# Nanobody interface review: holo-[acyl-carrier-protein] synthase

The target is holo-[acyl-carrier-protein] synthase from Sutterellaceae.

Target sequence: MIRGIGCDVVEVSRVADVLGKHGERFVERLLTENERPLYRKRKALGDSHALAFVASRWAVKEAVSKALGTGIAEDVTFQSMEVMHNAKGAPLMLFKDPLKERLMQEGLFVHVSITDEKSVVAAFAVAEQRS

Starting nanobody, numbered sequentially rather than by an antibody scheme: QVQLVESGGGLVQAGGSLRLSCAASGYGLEIKAAGWFRQAPGKEREGVAAMFVAPDKTLYADSVKGRFTISRDKGKNTVYLQMDSLKPEDTATYYCAAILKSSGGKISEHWGQGTQVTVSS

Predicted complex (target, then binder):
């Protein structure tokens, strides 16, 4: 059963503005400990890669939060969501407690799709209840 | 600006079929993802069907799986929901949502105003 759908669009220029104003503090708030090495790898490739990476994580986390019904609130936080990739390169959503435990108890699975364009990243998320 | 317009709703007897359409107004639009939701009076809105274009994937609520099919018209900015073997509990206002890309590359989220589906017993 589809319980919720969410989407979000993040412009790369908006990321550049936020990083210019807040520096690495924003990255630390947005990204988990496991995501930060991935960010640093992209930053080593160049600023455009770093900005696109931040935009993608921001868009995905916002879209997932909408699909879960609350937005970024309660147990749905930037730190309780983690975006990794499977062996085939598709995005893989991981969750931290207490959110992880709640989703398991509710039988909720989250599917995401990320569309990466030159100046913008869009994310679409579906929360599926499997019983 | 871009608007999503649902159509195809109406009154139908149980066991019947309807095809809902969700058309994006505007020129040069591309659908990246779409979904259908429904809301019956006094109930919360629930997701019914969703599709992703890349990767190509569809998802259905268990209550409609095997009866409903989400699709899109390649070359048109239209998403469909084919509803077969309709039951009275399918009675609701149906809404579409979509992620659209314009010819200028702008990507945005849109929702329709809804279309009523009423299934009589």

All structures and outcomes here are computed predictions, unconfirmed by experiment.

## CDR1 and CDR2 against the target's strands

The first candidate makes G35F in the binder's CDR1, where glycine only grazes target I5. It is predicted to bind worse, so the starting sequence remains the working design. No reliable bound structure emerges; there may be too little room for a ring.

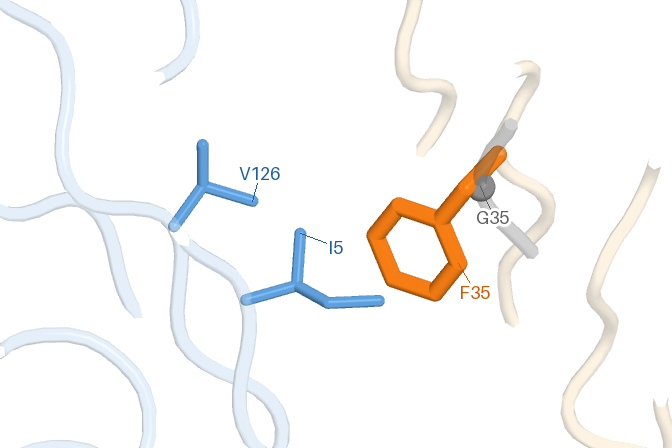
G35F beside target I5 and V126, with the old residue gray, the new side chain orange and the target's residues blue. Each close-up shows one of several predicted models, with close polar atoms joined by dashes; the description keeps to bonds found in a majority of the models.

K57L replaces a CDR2 lysine that hydrogen-bonds to target H111. The substitution is predicted to be harmless but no help, and is not kept. Leucine rests against H111, while binder F52 gains contact with target V112 and binder D62 bonds to the backbone of target M1. These gains may simply offset the lost bond.

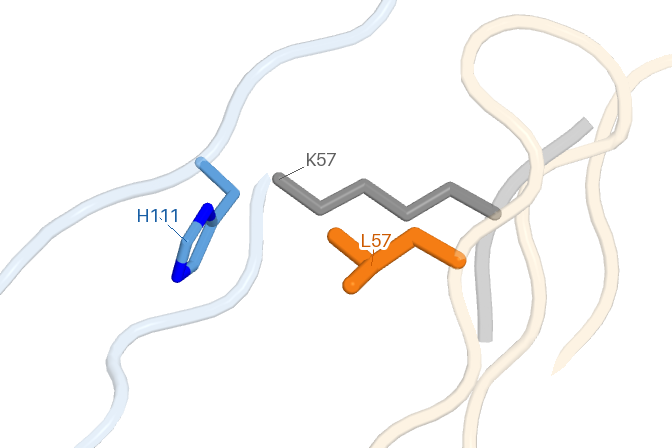
K57L next to target H111.

In F52L+K106R+E109L, the original CDR2 phenylalanine covers target H111, S113, F124 and V126; in CDR3, K106 has no lasting contact and E109 lies against target C7. Predicted binding is essentially unchanged, and the working design stays. Binder L52 loses target V126, R106 remains free and L109 keeps target C7. Binder I99 gains target A122 as K57 loses its hydrogen bond, suggesting an even trade.

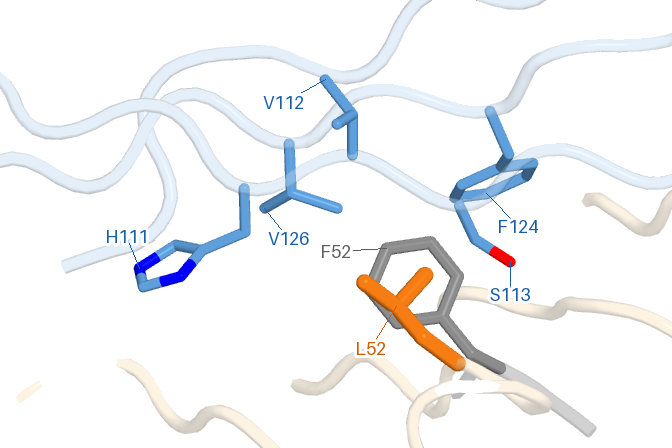
F52L among target H111, V112, S113, F124 and V126.

A54P alters a CDR2 alanine whose backbone hydrogen-bonds to target S113. The candidate is expected to bind about as well and is set aside. Proline, which lacks a backbone NH, makes no persistent contact, so that bond probably contributes little.

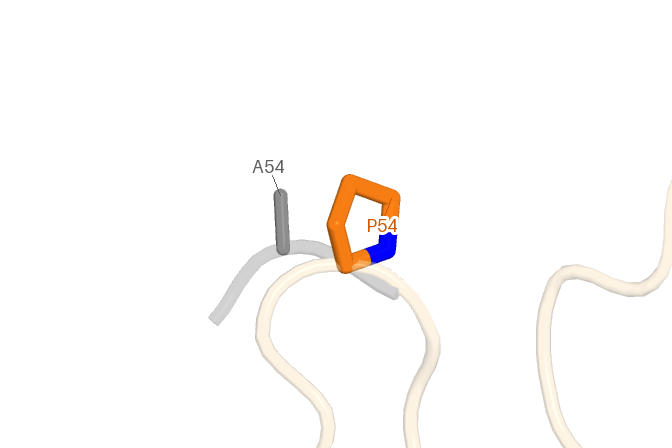
A54P, with no target residue near enough to draw.

## The patch around target F124 and V126

A50G+F52H+I99L changes binder A50, which skims target I2 and V126, the ring at 52, and CDR3's I99, which sits against target C7 and F124. Together they are predicted to destabilize the complex and are dropped. The binder cannot be placed confidently. Lost nonpolar surface is a plausible cause, though this candidate alone singles out no substitution.

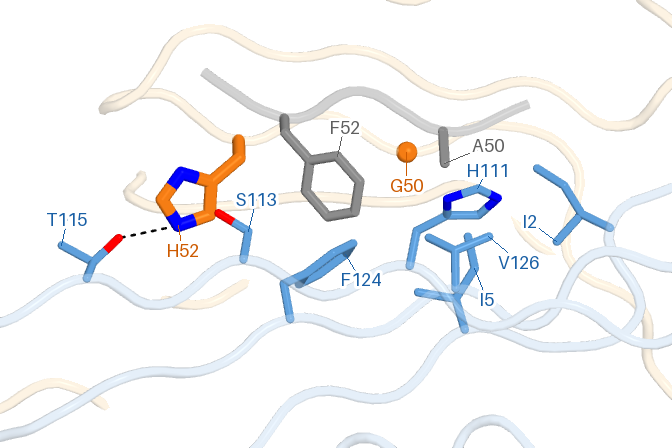
F52H and A50G near target I2, H111, S113, F124 and V126.

K57R+L59E+I99D replaces the lysine bonded to target H111, CDR2's L59 on target H111 and V126, and the isoleucine on target C7 and F124. A weaker binder is expected, and nothing is carried forward. Its contacts are uncertain, but burying two carboxylates against largely nonpolar residues would likely be costly.

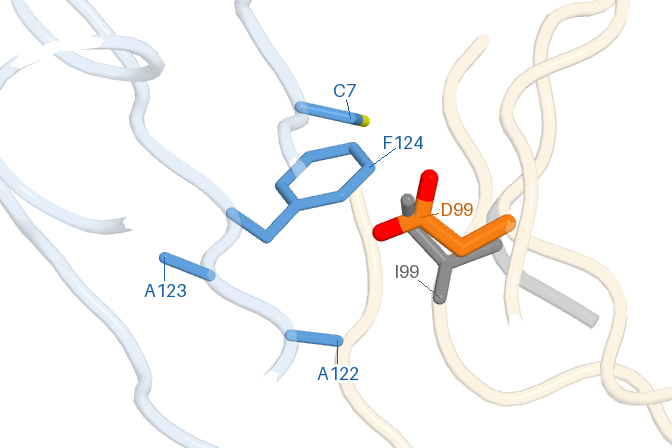
I99D facing target C7, A122, A123 and F124.

F52H now appears alone, at the binder ring spanning target H111, S113, F124 and V126. It is predicted to be harmful and is discarded. No dependable binding mode results. Since leucine was tolerated here in a combination, hydrophobicity probably matters more than aromaticity, and histidine may be too polar.

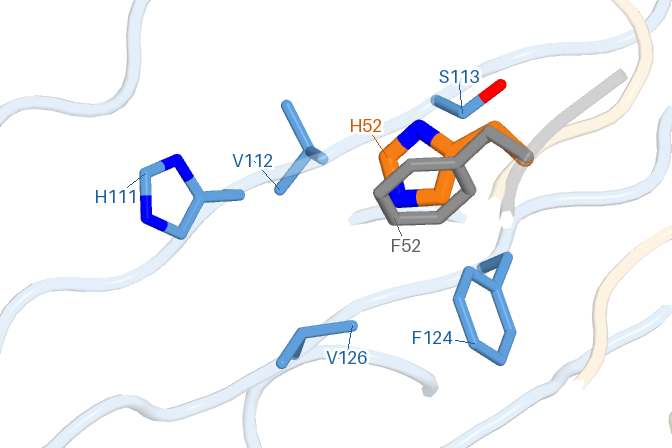
F52H among target H111, V112, S113, F124 and V126.

A54V+L59I+I99R changes the alanine bonded to target S113, the leucine on target H111 and V126, and the isoleucine on target C7 and F124. This candidate is predicted to bind worse, leaving the working design in place. Its position on the target is unresolved. Arginine seems ill suited to the nonpolar patch, but either new beta-branched residue could also contribute.

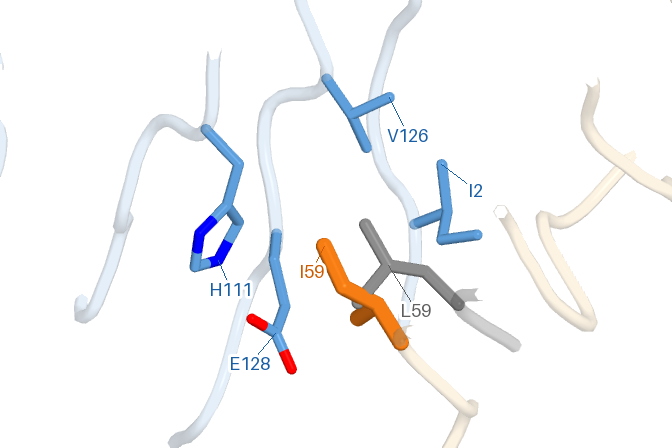
L59I near target I2, H111, V126 and E128.

## Binder position 35 and the CDR3 contacts

G35K puts a long, charged side chain on the glycine that brushes target I5. It is predicted to destabilize the complex and is not adopted. No trustworthy placement is found. With lysine and phenylalanine both unfavorable, size is the likelier shared problem.

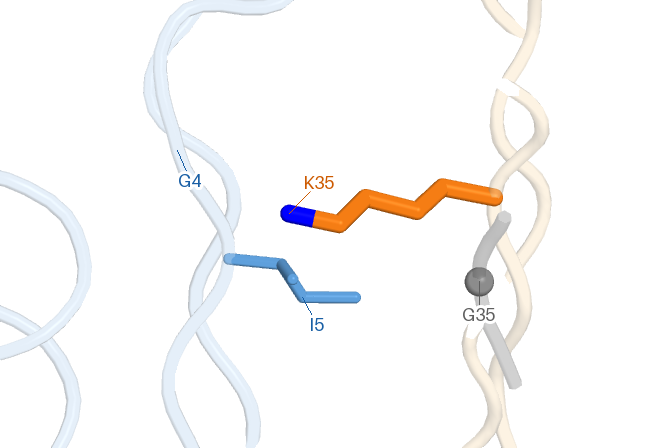
G35K beside target G4 and I5.

G35W+P55I+I107F alters that glycine, a CDR2 proline just reaching target S113, and CDR3's I107, which nestles among target V9, E117, V120 and A122. The result is expected to be a weaker binder and is dropped. Its contacts cannot be assigned. Tryptophan fits the apparent intolerance of bulk at 35, though the other substitutions may add to the loss.

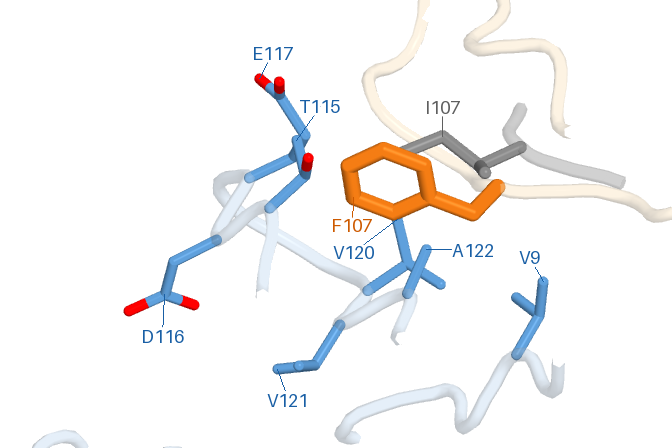
I107F laid onto the earlier design's pose, near target V9, E117, V120 and A122.

F52L+I107V+E109L changes the ring over the target's F124 patch, the isoleucine among target V9, E117, V120 and A122, and the glutamate on target C7. It is predicted to bind far better and becomes the working design.

The binder shifts on the target. Its V107 lies against target T115, D116, E117 and V120, with a backbone hydrogen bond to E117. Its L109 spans target C7, D8 and V9, and its L52 retains target H111, S113 and F124. Binder Y60 pairs backbones with target I2, while binder K57 loses its hydrogen bond and ends up near target R130.

Both leucines appeared earlier alongside K106R without benefit, which points to I107V, perhaps because a smaller side chain lets CDR3 settle differently. Valine is never tried alone, however, and may need the leucines.

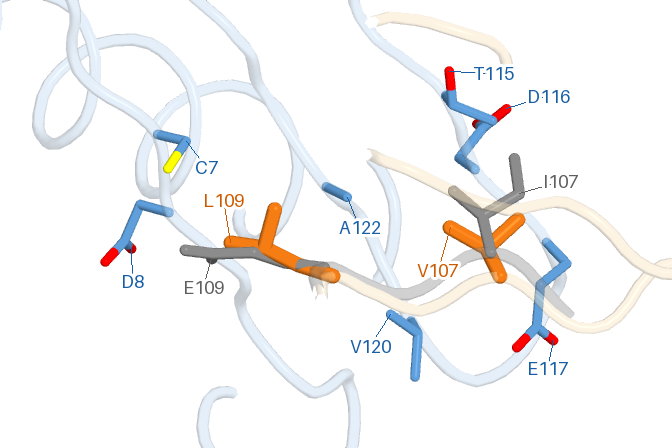
I107V and E109L, with the old binder laid onto the new pose, near target C7, D8, T115, D116, E117 and V120.

## Around target S113 and E117

P55E replaces the CDR2 proline, now in only glancing contact with target V112. It is predicted to stabilize the complex and joins the working design. Glutamate lies against target S113 and hydrogen-bonds to it, plausibly turning a nearly idle position into a partner for the serine.

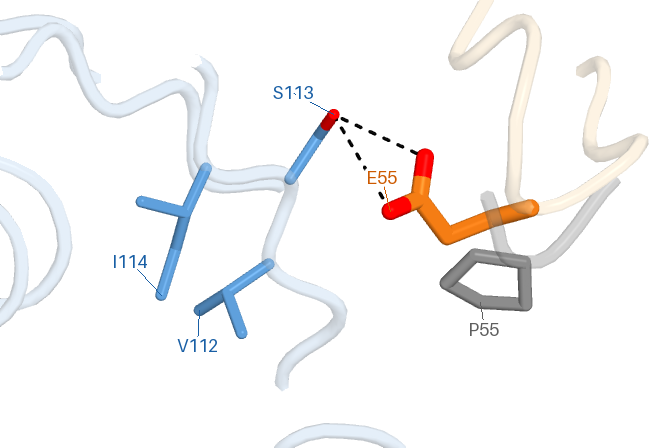
P55E beside target V112, S113 and I114.

L52M+K106H+V107T changes the leucine now on target H111, S113, F124 and V126, a lysine grazing target E117, and the valine bonded to that glutamate. A much weaker binder is expected, so none is kept. No convincing complex is obtained. Threonine resembles valine in shape but adds a hydroxyl that may be costly to bury, although its effect cannot be separated from the others.

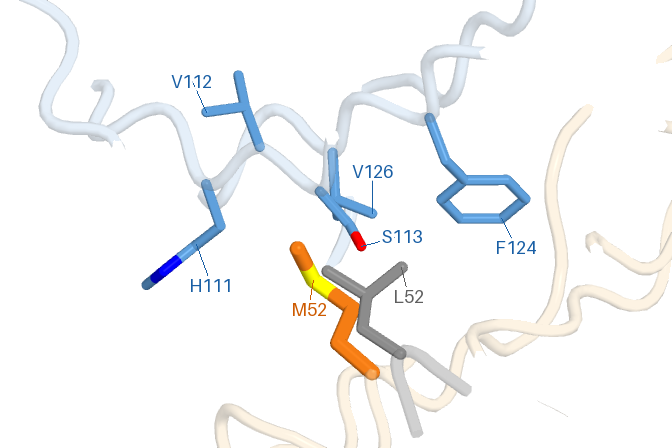
L52M among target H111, V112, S113, F124 and V126.

A34L+L52F+V107I enlarges a CDR1 alanine that scarcely reaches target F124 and restores the starting residues at 52, over the same patch, and 107, against target T115 through E117 and V120. It is predicted to bind far worse and is rejected. No bound arrangement is reliable. The reversions may undo the newer fit, or leucine may crowd position 34.

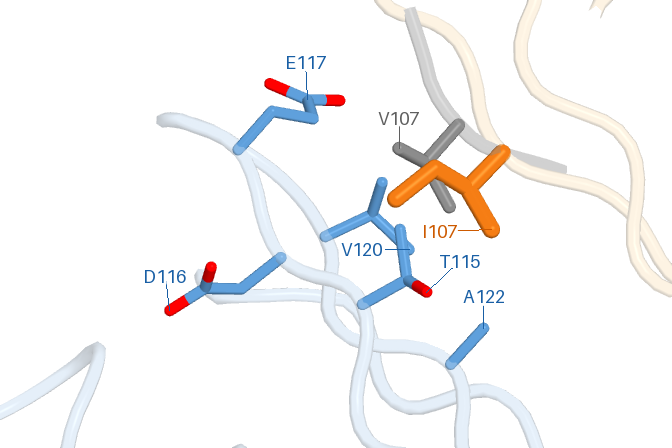
V107I near target T115, D116, E117, V120 and A122.

## The target's C7 strand and the CDR2 rim

L109F puts a ring where the binder's leucine lies along target C7, D8 and V9. The substitution is predicted to be very harmful, and leucine stays. Phenylalanine keeps C7 and V9 but loses D8; binder W111 also loses target C7, and binder L52 loses target S113. The rigid ring probably fits this strand poorly and disturbs packing farther away.

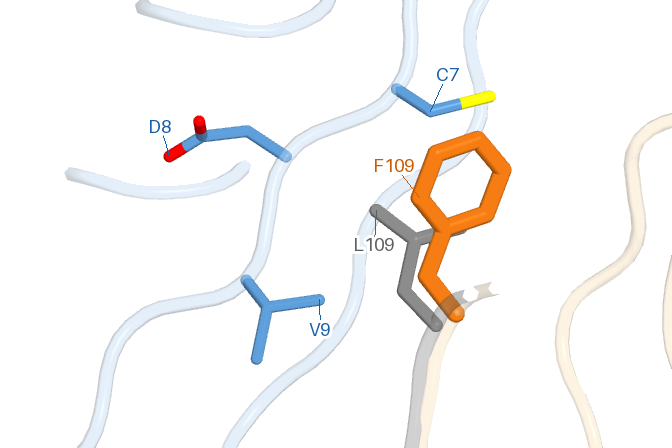
L109F against target C7, D8 and V9.

K57L returns, with the binder's lysine now resting on target H111 and close to target R130. This time it is predicted to be helpful and enters the working design. Leucine keeps the H111 contact while removing a positive charge beside the arginine. That repulsion arose with the shift in pose, which likely explains why the same substitution was neutral before.

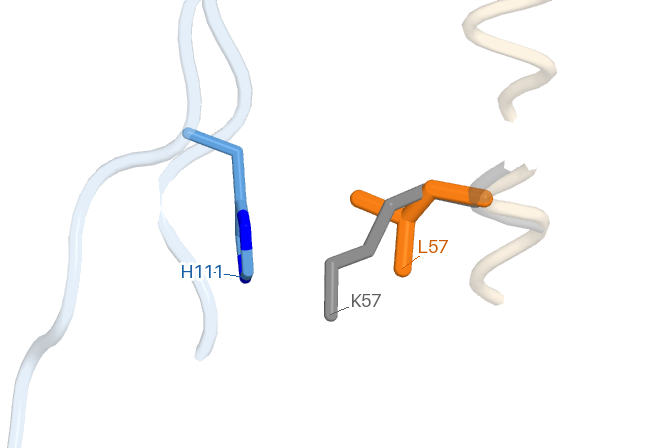
K57L against target H111.

A54E+D56G+I99V changes two CDR2 residues with no stable target contact, plus the isoleucine now on target T115, A122, A123 and F124. Predicted binding hardly moves, and the working design is retained. Positions 54 and 56 stay disengaged. Valine loses only A123, while binder K101 gains target T115, so a slightly smaller aliphatic residue appears acceptable at 99.

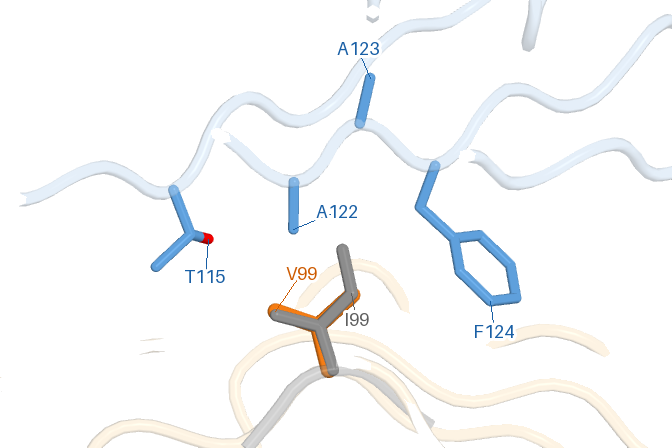
I99V facing target T115, A122, A123 and F124.

A33T+G105E+L109F replaces a CDR1 alanine on target F124, a CDR3 glycine skimming target E117, and the leucine along target C7 through V9. The combination is predicted to destabilize the complex greatly and is not kept. Binder T33 adds a hydrogen bond to target S113, but E105 brings like charge near target E117 and F109 holds only target C7. CDR3 also loses contacts with target T115 and D116. L109F alone could account for the loss, and repulsion may add to it.

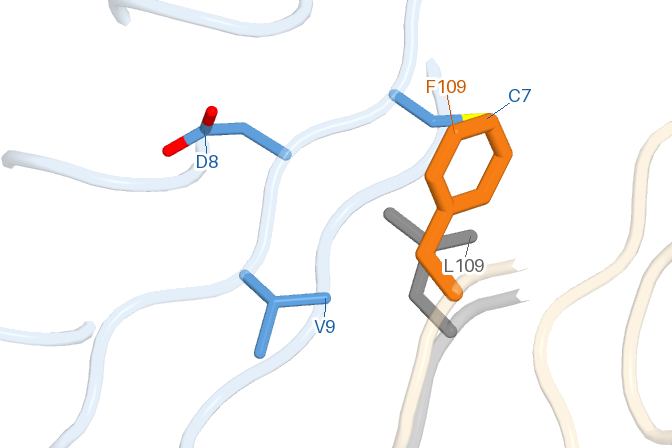
L109F beside target C7, D8 and V9.

## The whole interface

The best design carries F52L+P55E+K57L+I107V+E109L and is predicted to bind far better than the start, with a confidently modelled interface.

Final sequence: QVQLVESGGGLVQAGGSLRLSCAASGYGLEIKAAGWFRQAPGKEREGVAAMLVAEDLTLYADSVKGRFTISRDKGKNTVYLQMDSLKPEDTATYYCAAILKSSGGKVSLHWGQGTQVTVSS

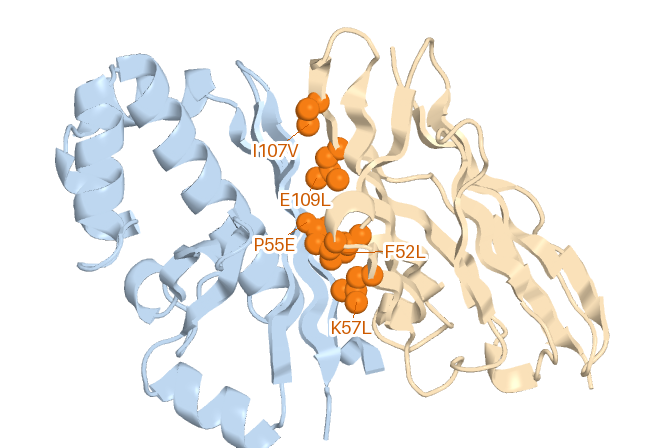
The final complex, with the target pale blue, the binder pale orange and side chains that differ from the start as orange spheres.

The predictions favor modestly sized aliphatic side chains across the target's strands. In CDR3, that means valine at 107 against target T115 through E117 and V120, leucine at 109 along target C7 through V9, and isoleucine or valine at 99 over target A122 and F124. In CDR2, L52 and L59 cover the surface around target V126. The gain from 52, 107 and 109 comes as a set, so those residues are best kept together.

At the rim, the predictions favor glutamate at binder 55 to bond with target S113, and uncharged leucine at 57 near target H111 and R130. Hydrogen bonds involving backbone link binder Y60, K101 and V107 to target I2, D116 and E117, respectively. Binder positions 54 and 56 appear permissive.

Single substitutions argue against bulk at binder 35, histidine at 52 and phenylalanine at 109. More tentatively, because the evidence comes from combinations, the predictions disfavor charge at 59 or 99, a polar residue at 107, and an acid at 105 beside target E117.